# Side-chain edits to a minibinder against a DUF1937 family protein

The starting design was a 67-residue minibinder of four helices, modelled against a DUF1937 family protein from Hyphomicrobiales, possibly a single domain of it.

Target: MTVVSTLTKPLVGLKAAYNVIYLACPYTDPNPSVRKSRFEAATIAAADLIRQGRIVYSPITMTHPIDMVLAGAANTLGSDYWVTFDEAFMVMCSEIVVLKVDGWEKSRGIAREIAYFKKLGKPISYISPNHLAK

Starting binder: DEEREKFRRMFERMGLTEDNPKAVDAVRESHVKMFRLAGYDVEELKRMSRKEFLDWLLDEFVRLARQ

Predicted starting complex, target first:
Amino acid sequence: MTVVSTLTKPLVGLKAAYNVIYLACPYTDPNPSVRKSRFEAATIAAADLIRQGRIVYSPITMTHPIDMVLAGAANTLGSDYWVTFDEAFMVMCSEIVVLKVDGWEKSRGIAREIAYFKKLGKPISYISPNHLAK
Amino acid sequence: DEEREKFRRMFERMGLTEDNPKAVDAVRESHVKMFRLAGYDVEELKRMSRKEFLDWLLDEFVRLARQ
Repeated sequence: MTVVSTLTKPLVGLKAAYNVIYLACPYTDPNPSVRKSRFEAATIAAADLIRQGRIVYSPITMTHPIDMVLAGAANTLGSDYWVTFDEAFMVMCSEIVVLKVDGWEKSRGIAREIAYFKKLGKPISYISPNHLAK
Repeated sequence: DEEREKFRRMFERMGLTEDNPKAVDAVRESHVKMFRLAGYDVEELKRMSRKEFLDWLLDEFVRLARQ
């Protein structure tokens, strides 16, 4: 049994689209160390939710690696592209879980994502980062 | 189908294509890290060709979209 097979089977065989968590975490910051720290926190939180049996979409799993490859191009994709990309997934998710890393309250992206789920009447919850995987 | 092509076009715009092995390898490493932390055996993800990984990722996004 491989990781790929296991993930594919639970997603296909278990639940309607409304059981997918959108894991929201702020990312954008001029300091690359902050962006990396946010990626790490989001990755740990996503892994914890997956270990609990939840189906999770974590946007930063895509955003950060592409950001690092494009670093010399001044992030040419820009926020408009990532908004469009993430919106394709927000419509599919049944709930949003906000990861409360430092600065999350001031994130325009987080505020937009919360407003989207609130408008649709979908559940919103908040979790604190776990810096040590246990 | 239409959803798979939608995601494929999005991948192209972010440079996630076979022609850009740095982007493919970076995105693979990100997923390997997440699934390994979640307790999965990630060796198959690591062994895939770049084409196989991109196809797998597209198929996963399509499956999510159809849930």

The binder's first helix laid Met14 among the target's Met62, Ile66, Tyr81, Trp82 and Phe85. Its second ran along target Pro65, Thr61, Thr43 and Ile50, the following loop and third helix met the target's N-terminus, and the fourth reached target Phe89 and Met92.

Nothing was measured: all structures and effects on binding are a model's predictions. Each round edited the template, meaning the best binder so far.

## A26F+M48F

With A26F+M48F applied, predicted binding weakened sharply. Binder Ala26 had rested on target Pro65 and Met48 had grazed target Val4, but the variant could not be placed reliably. A ring may not fit where alanine sat, though either edit could be responsible.

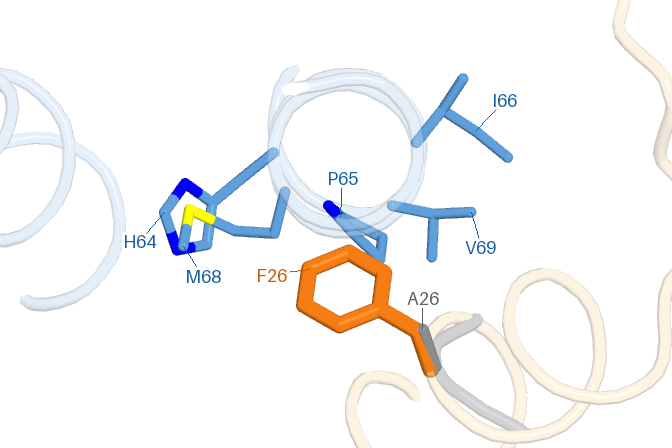
A26F laid onto the earlier pose near target His64, Pro65 and Ile66, with the old side chain gray, the new orange and target residues blue. Only one of the repeated predictions is pictured each time, with dashes for its possible hydrogen bonds; the text goes by what most predictions agree on, which may be fewer bonds.

## E29D

The E29D variant was predicted to bind worse. Neither side chain touched the target consistently, so contacts offer no explanation. Aspartate's lower helix propensity may have unsettled the binder's second helix.

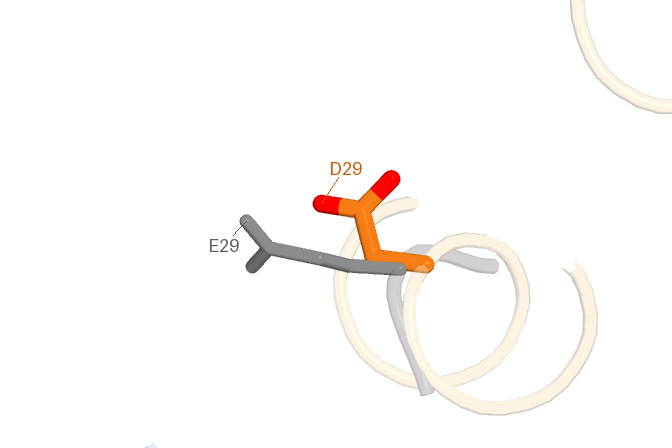
E29D, with no target residue near enough to draw.

## L16I

In the model, L16I left the binder worse at binding. Its loop residue Leu16 had brushed target Met62, whereas isoleucine packed on target Ile66. Binder Met14 also gained a backbone hydrogen bond to target Tyr81, and binder Leu45 reached target Leu7. These gains leave the decline unexplained.

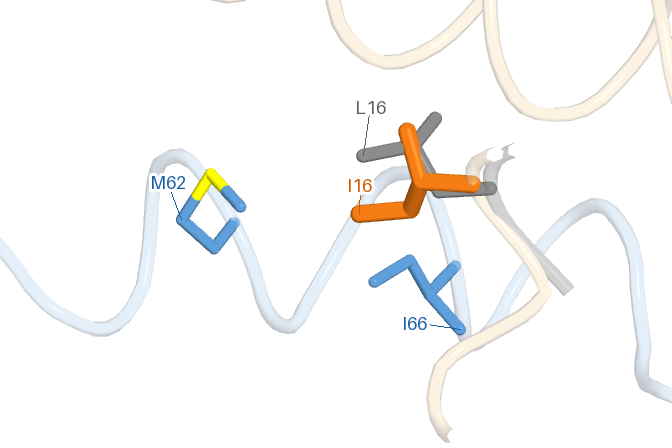
L16I beside target Met62 and Ile66.

## E44R

When E44R was applied, modelled binding fell steeply. Binder Glu44 had only skimmed target Thr2, while arginine hydrogen-bonded to target Thr6. The added bond does not account for such a loss.

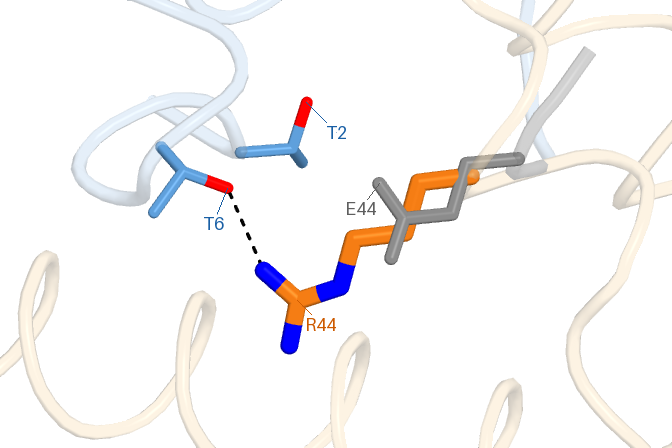
E44R beside target Thr2 and Thr6.

## L37F

For L37F, the prediction was much poorer binding. Binder Leu37 had lain lightly against target Thr43, Ile44, Ala47 and Arg51. Phenylalanine packed on that isoleucine and made a backbone hydrogen bond to the arginine, so closer contact was no guarantee of improvement.

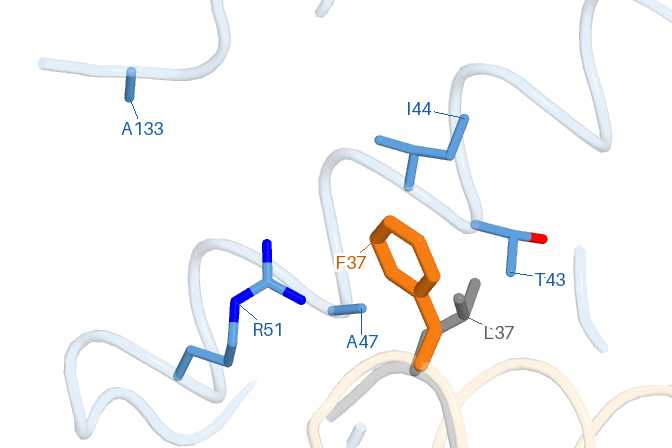
L37F among target Thr43, Ile44, Ala47 and Arg51.

## L16F

L16F appeared to make the modelled binder far worse. Leucine's slight contact with target Met62 gave way to a complex with no dependable pose. Since isoleucine also fared badly, this binder loop may need leucine's particular shape.

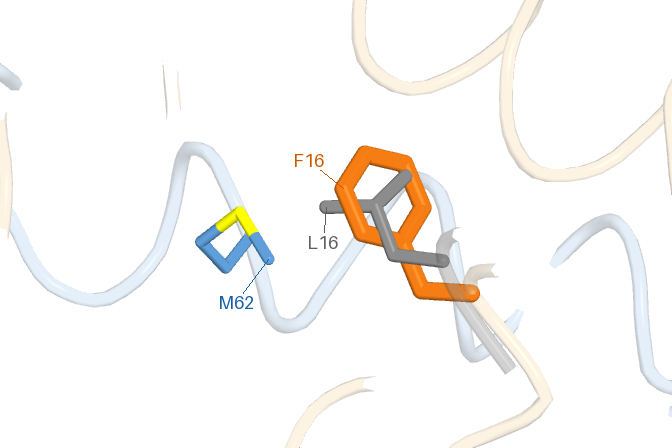
L16F near target Met62.

## M14D

With M14D, binding was expected to weaken greatly. Binder Met14 had nestled among target Met62, Ile66, Tyr81, Trp82 and Phe85, and with aspartate the binder's position became uncertain. A short, charged side chain would leave that hydrophobic pocket underfilled and be costly to strip of water.

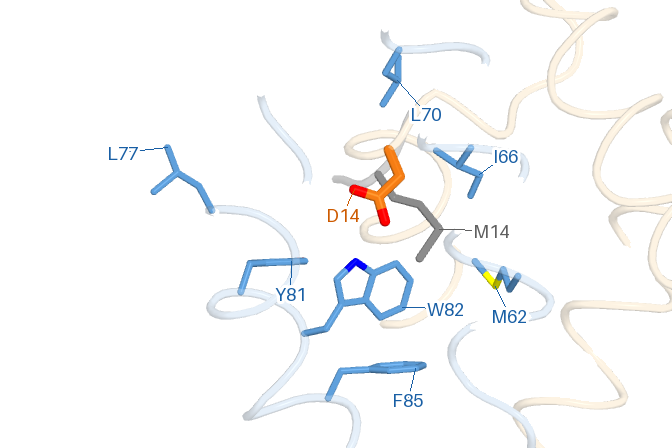
M14D among target Met62, Ile66, Tyr81, Trp82 and Phe85.

## L45V

The L45V variant came out far worse in predicted binding. Binder Leu45 had packed on target Val3, but valine kept no lasting contact, probably for lack of reach. Elsewhere, target Met92 exchanged binder Ala65 for binder Leu64 as its partner.

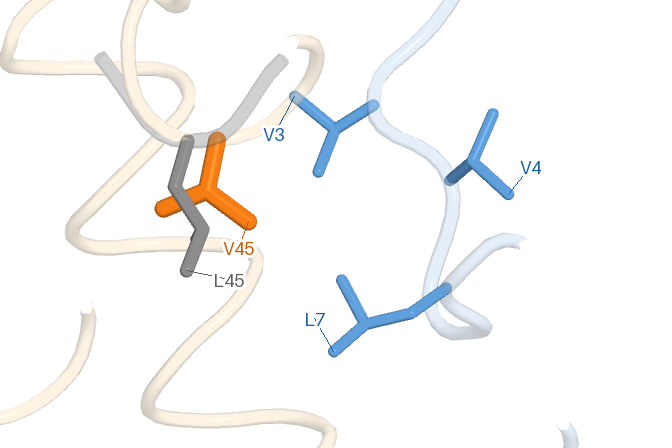
L45V near target Val3, Val4 and Leu7.

## L37D

In the model, L37D left binding much weaker. Leucine's light contacts around target Ile44 and Ala47 were replaced by an unreliable pose. Taken with the phenylalanine result, this suggests a site that suits a medium-sized aliphatic side chain.

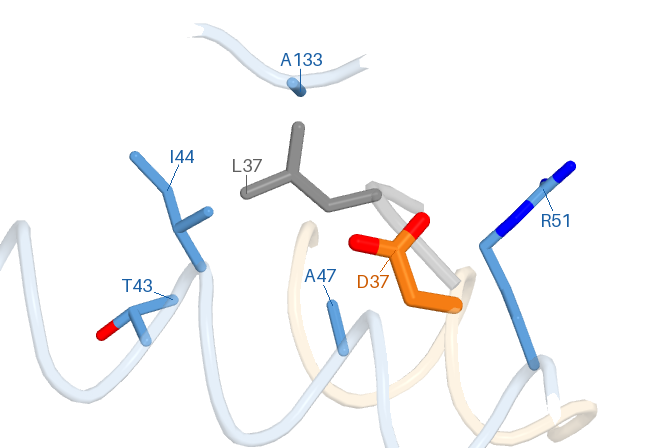
L37D laid onto the earlier pose near target Thr43, Ile44, Ala47 and Arg51.

## D41N

When D41N was applied, predicted binding held about steady. Binder Asp41 had shared a main-chain hydrogen bond with target Val3, whereas asparagine merely brushed target Thr8. Neither that bond nor the charge seemed essential, and the edit was not kept.

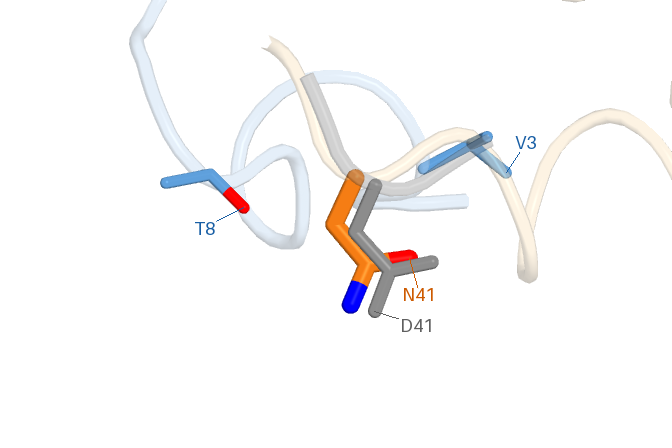
D41N with target Val3 and Thr8.

## S30A+H31F

S30A+H31F was predicted to bind far less well. Binder Ser30 had packed on target Phe39, Thr61 and Pro65 and hydrogen-bonded to the Thr61 backbone, while binder His31 leaned on the same threonine. The variant found no convincing placement. Losing the hydroxyl or adding the larger ring could each explain this.

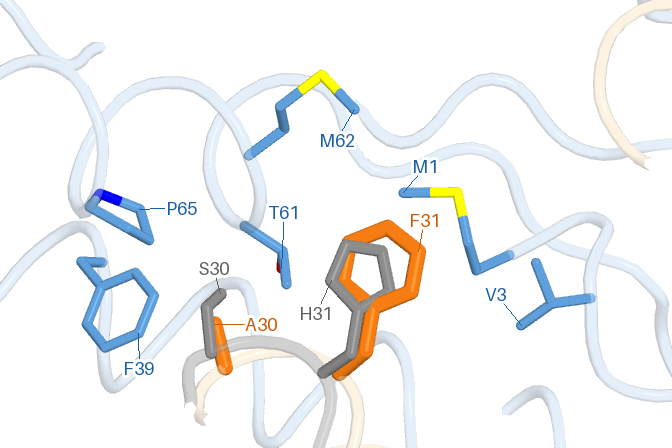
S30A+H31F near target Phe39, Thr61, Met62 and Pro65.

## A23I+E60L

In the model, A23I+E60L improved binding, and both edits entered the template. Binder Ala23 had scarcely reached target Ile66 and Val69, while isoleucine packed on the valine. Binder Glu60 had grazed target Leu7 and Thr8, and leucine still only grazed the former.

Binder Asp41 gained a main-chain hydrogen bond to target Met1 and contact with target Thr2. Binder Trp56 met target Leu7, while binder Tyr40 lost target Ile50. Both edits put nonpolar bulk beside nonpolar surface, which plausibly helped, but their contributions were not separated.

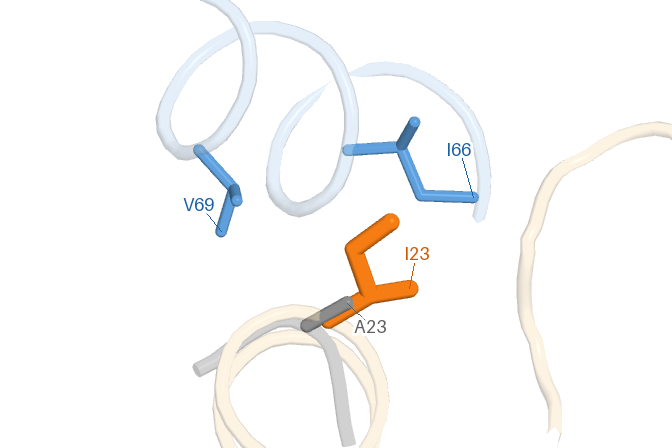
A23I beside target Ile66 and Val69.

## E44K

With E44K applied, modelled binding was essentially unchanged, and the template stood. Binder Glu44 had by now packed on target Val4, whereas lysine made no persistent contact. Binder Tyr40 regained target Ile50, and binder Arg63 lost a hydrogen bond to the target's Lys9 backbone. Positive charge alone thus seems a poor explanation for E44R, although the templates differed.

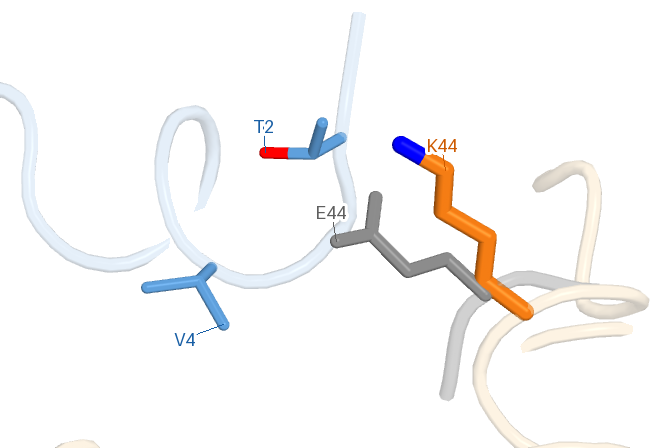
E44K near target Thr2 and Val4.

## A38K+A65M

The A38K+A65M variant had far weaker predicted binding. Binder Ala38 had sat against target Ala47 and Ile50, and binder Ala65 against target Met92. With both enlarged, no trustworthy pose emerged. Crowding at either site is plausible, as is lysine's charge against nonpolar surface.

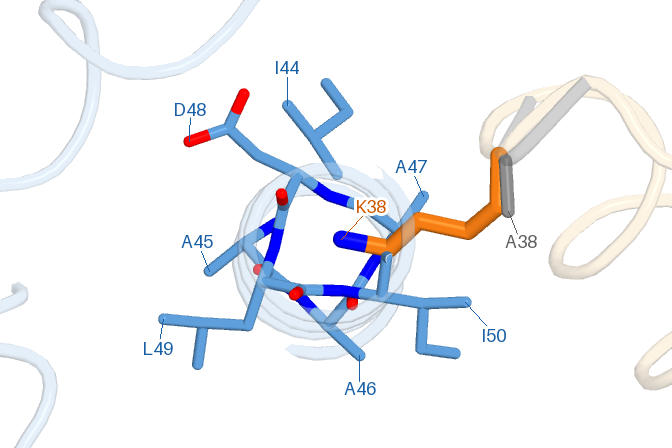
A38K laid onto the earlier pose near target Ala46, Ala47 and Ile50.

## S30A+L37E

In the model, S30A+L37E left the binder much worse off. Binder Ser30 had touched target Phe39 and Pro65 and bonded to the target's Thr61 backbone, while binder Leu37 packed on target Ile44. The variant's placement was uncertain. Removing that hydrogen bond or bringing a carboxylate against isoleucine could each be to blame.

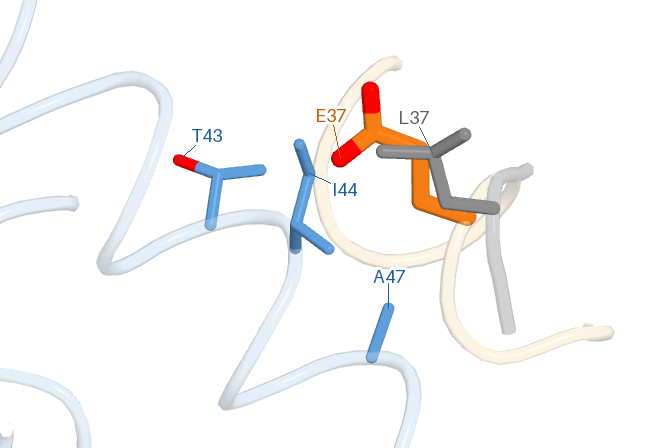
L37E laid onto the earlier pose near target Thr43, Ile44 and Ala47.

## L60V+R63Y

When L60V+R63Y was applied, expected binding stayed about level, so neither edit was retained. Valine packed on target Leu7, which binder Leu60 had only brushed. Binder Arg63 had hydrogen-bonded to the backbone of target Leu7 and Lys9 and packed on target Leu11, whereas tyrosine just skimmed target Leu7, Leu11 and Ile55. Gain and loss may have cancelled.

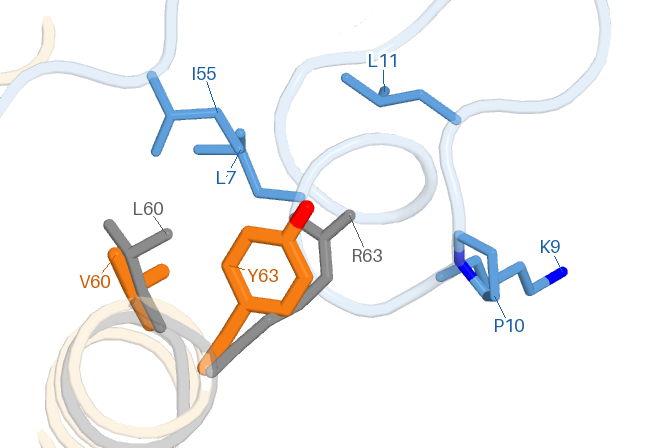
L60V+R63Y near target Leu7, Lys9, Leu11 and Ile55.

## L64M

For L64M, the prediction was stronger binding, and the variant became the template. Binder Leu64 had made only glancing contact with the target's strand residues Val20 and Ile55, and methionine packed on both. Its longer, flexible chain probably reached a hydrophobic patch that branched leucine could not fill.

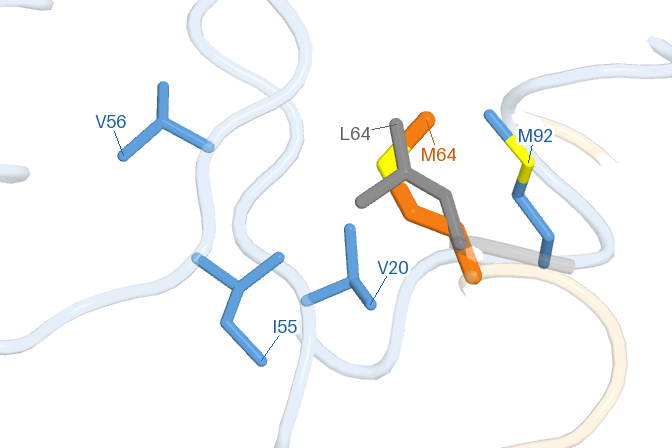
L64M beside target Val20, Ile55 and Met92.

## F7Y+L45M

F7Y+L45M appeared to leave modelled binding no better or worse, and was not carried forward. Tyrosine kept binder Phe7's contact with target Phe89, adding target Met92 and a hydrogen bond to the target's Ala88 backbone. Binder Arg13 also bonded to target Thr84. Methionine, like binder Leu45 and unlike valine, reached target Val3. The extra contacts brought no evident benefit.

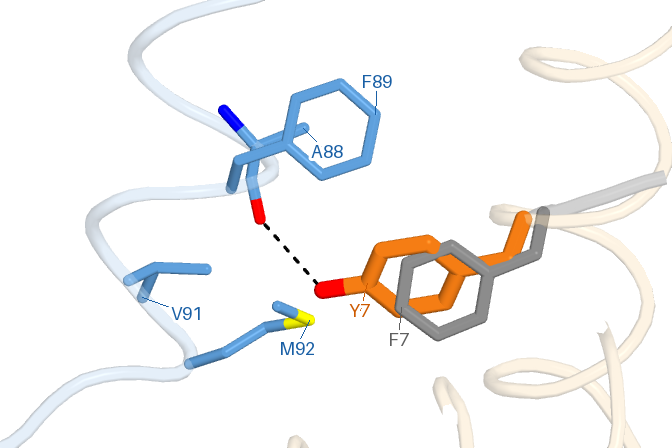
F7Y near target Ala88, Phe89 and Met92.

## I23Y

With I23Y applied, predicted binding weakened. Binder Ile23 had by then packed on target Ile66, Val69 and Leu70, and tyrosine held only the latter two. A flat ring with a polar tip probably matched this aliphatic patch less well.

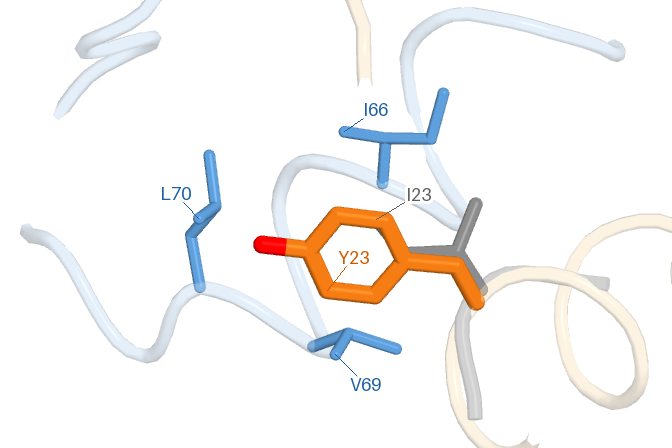
I23Y beside target Ile66, Val69 and Leu70.

## A23I+E60L+L64M and what the target wants

The best design overall carried A23I+E60L+L64M. It had a confidently modelled interface and was predicted to bind far better than the start.

Final binder: DEEREKFRRMFERMGLTEDNPKIVDAVRESHVKMFRLAGYDVEELKRMSRKEFLDWLLDLFVRMARQ

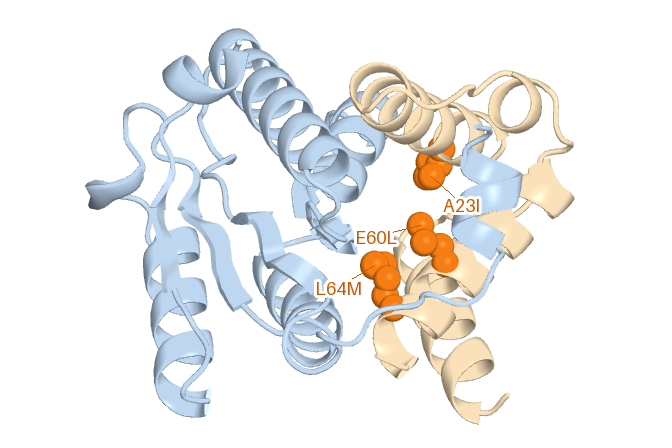
The final complex, with the target pale blue, the binder pale orange and side chains that differ from the start as orange spheres.

The predictions favor a largely hydrophobic face, anchored by binder Met14 against target Met62, Ile66, Tyr81 and Phe85. Around it, they favor methionine at binder position 64 for target Val20 and Ile55, and a side chain of leucine's reach at 45 for target Val3. Isoleucine at 23, on target Ile66, Val69 and Leu70, and an aliphatic residue at 60, on target Leu7, were favored as a pair.

Along the binder's second helix, they favor keeping Ala26, Ser30 and Ala38 small, with the serine bonded to target Thr61, though this evidence came from paired edits. Leucine was preferred at binder positions 16 and 37, despite its light initial contacts.

On the binder, the predictions argue against acids at 14 or 37, rings at 16, 23 or 37, shortening at 29 or 45, and arginine at 44. Added hydrogen bonds did not by themselves signal improvement, and the modelled gains came with better-fitting nonpolar side chains.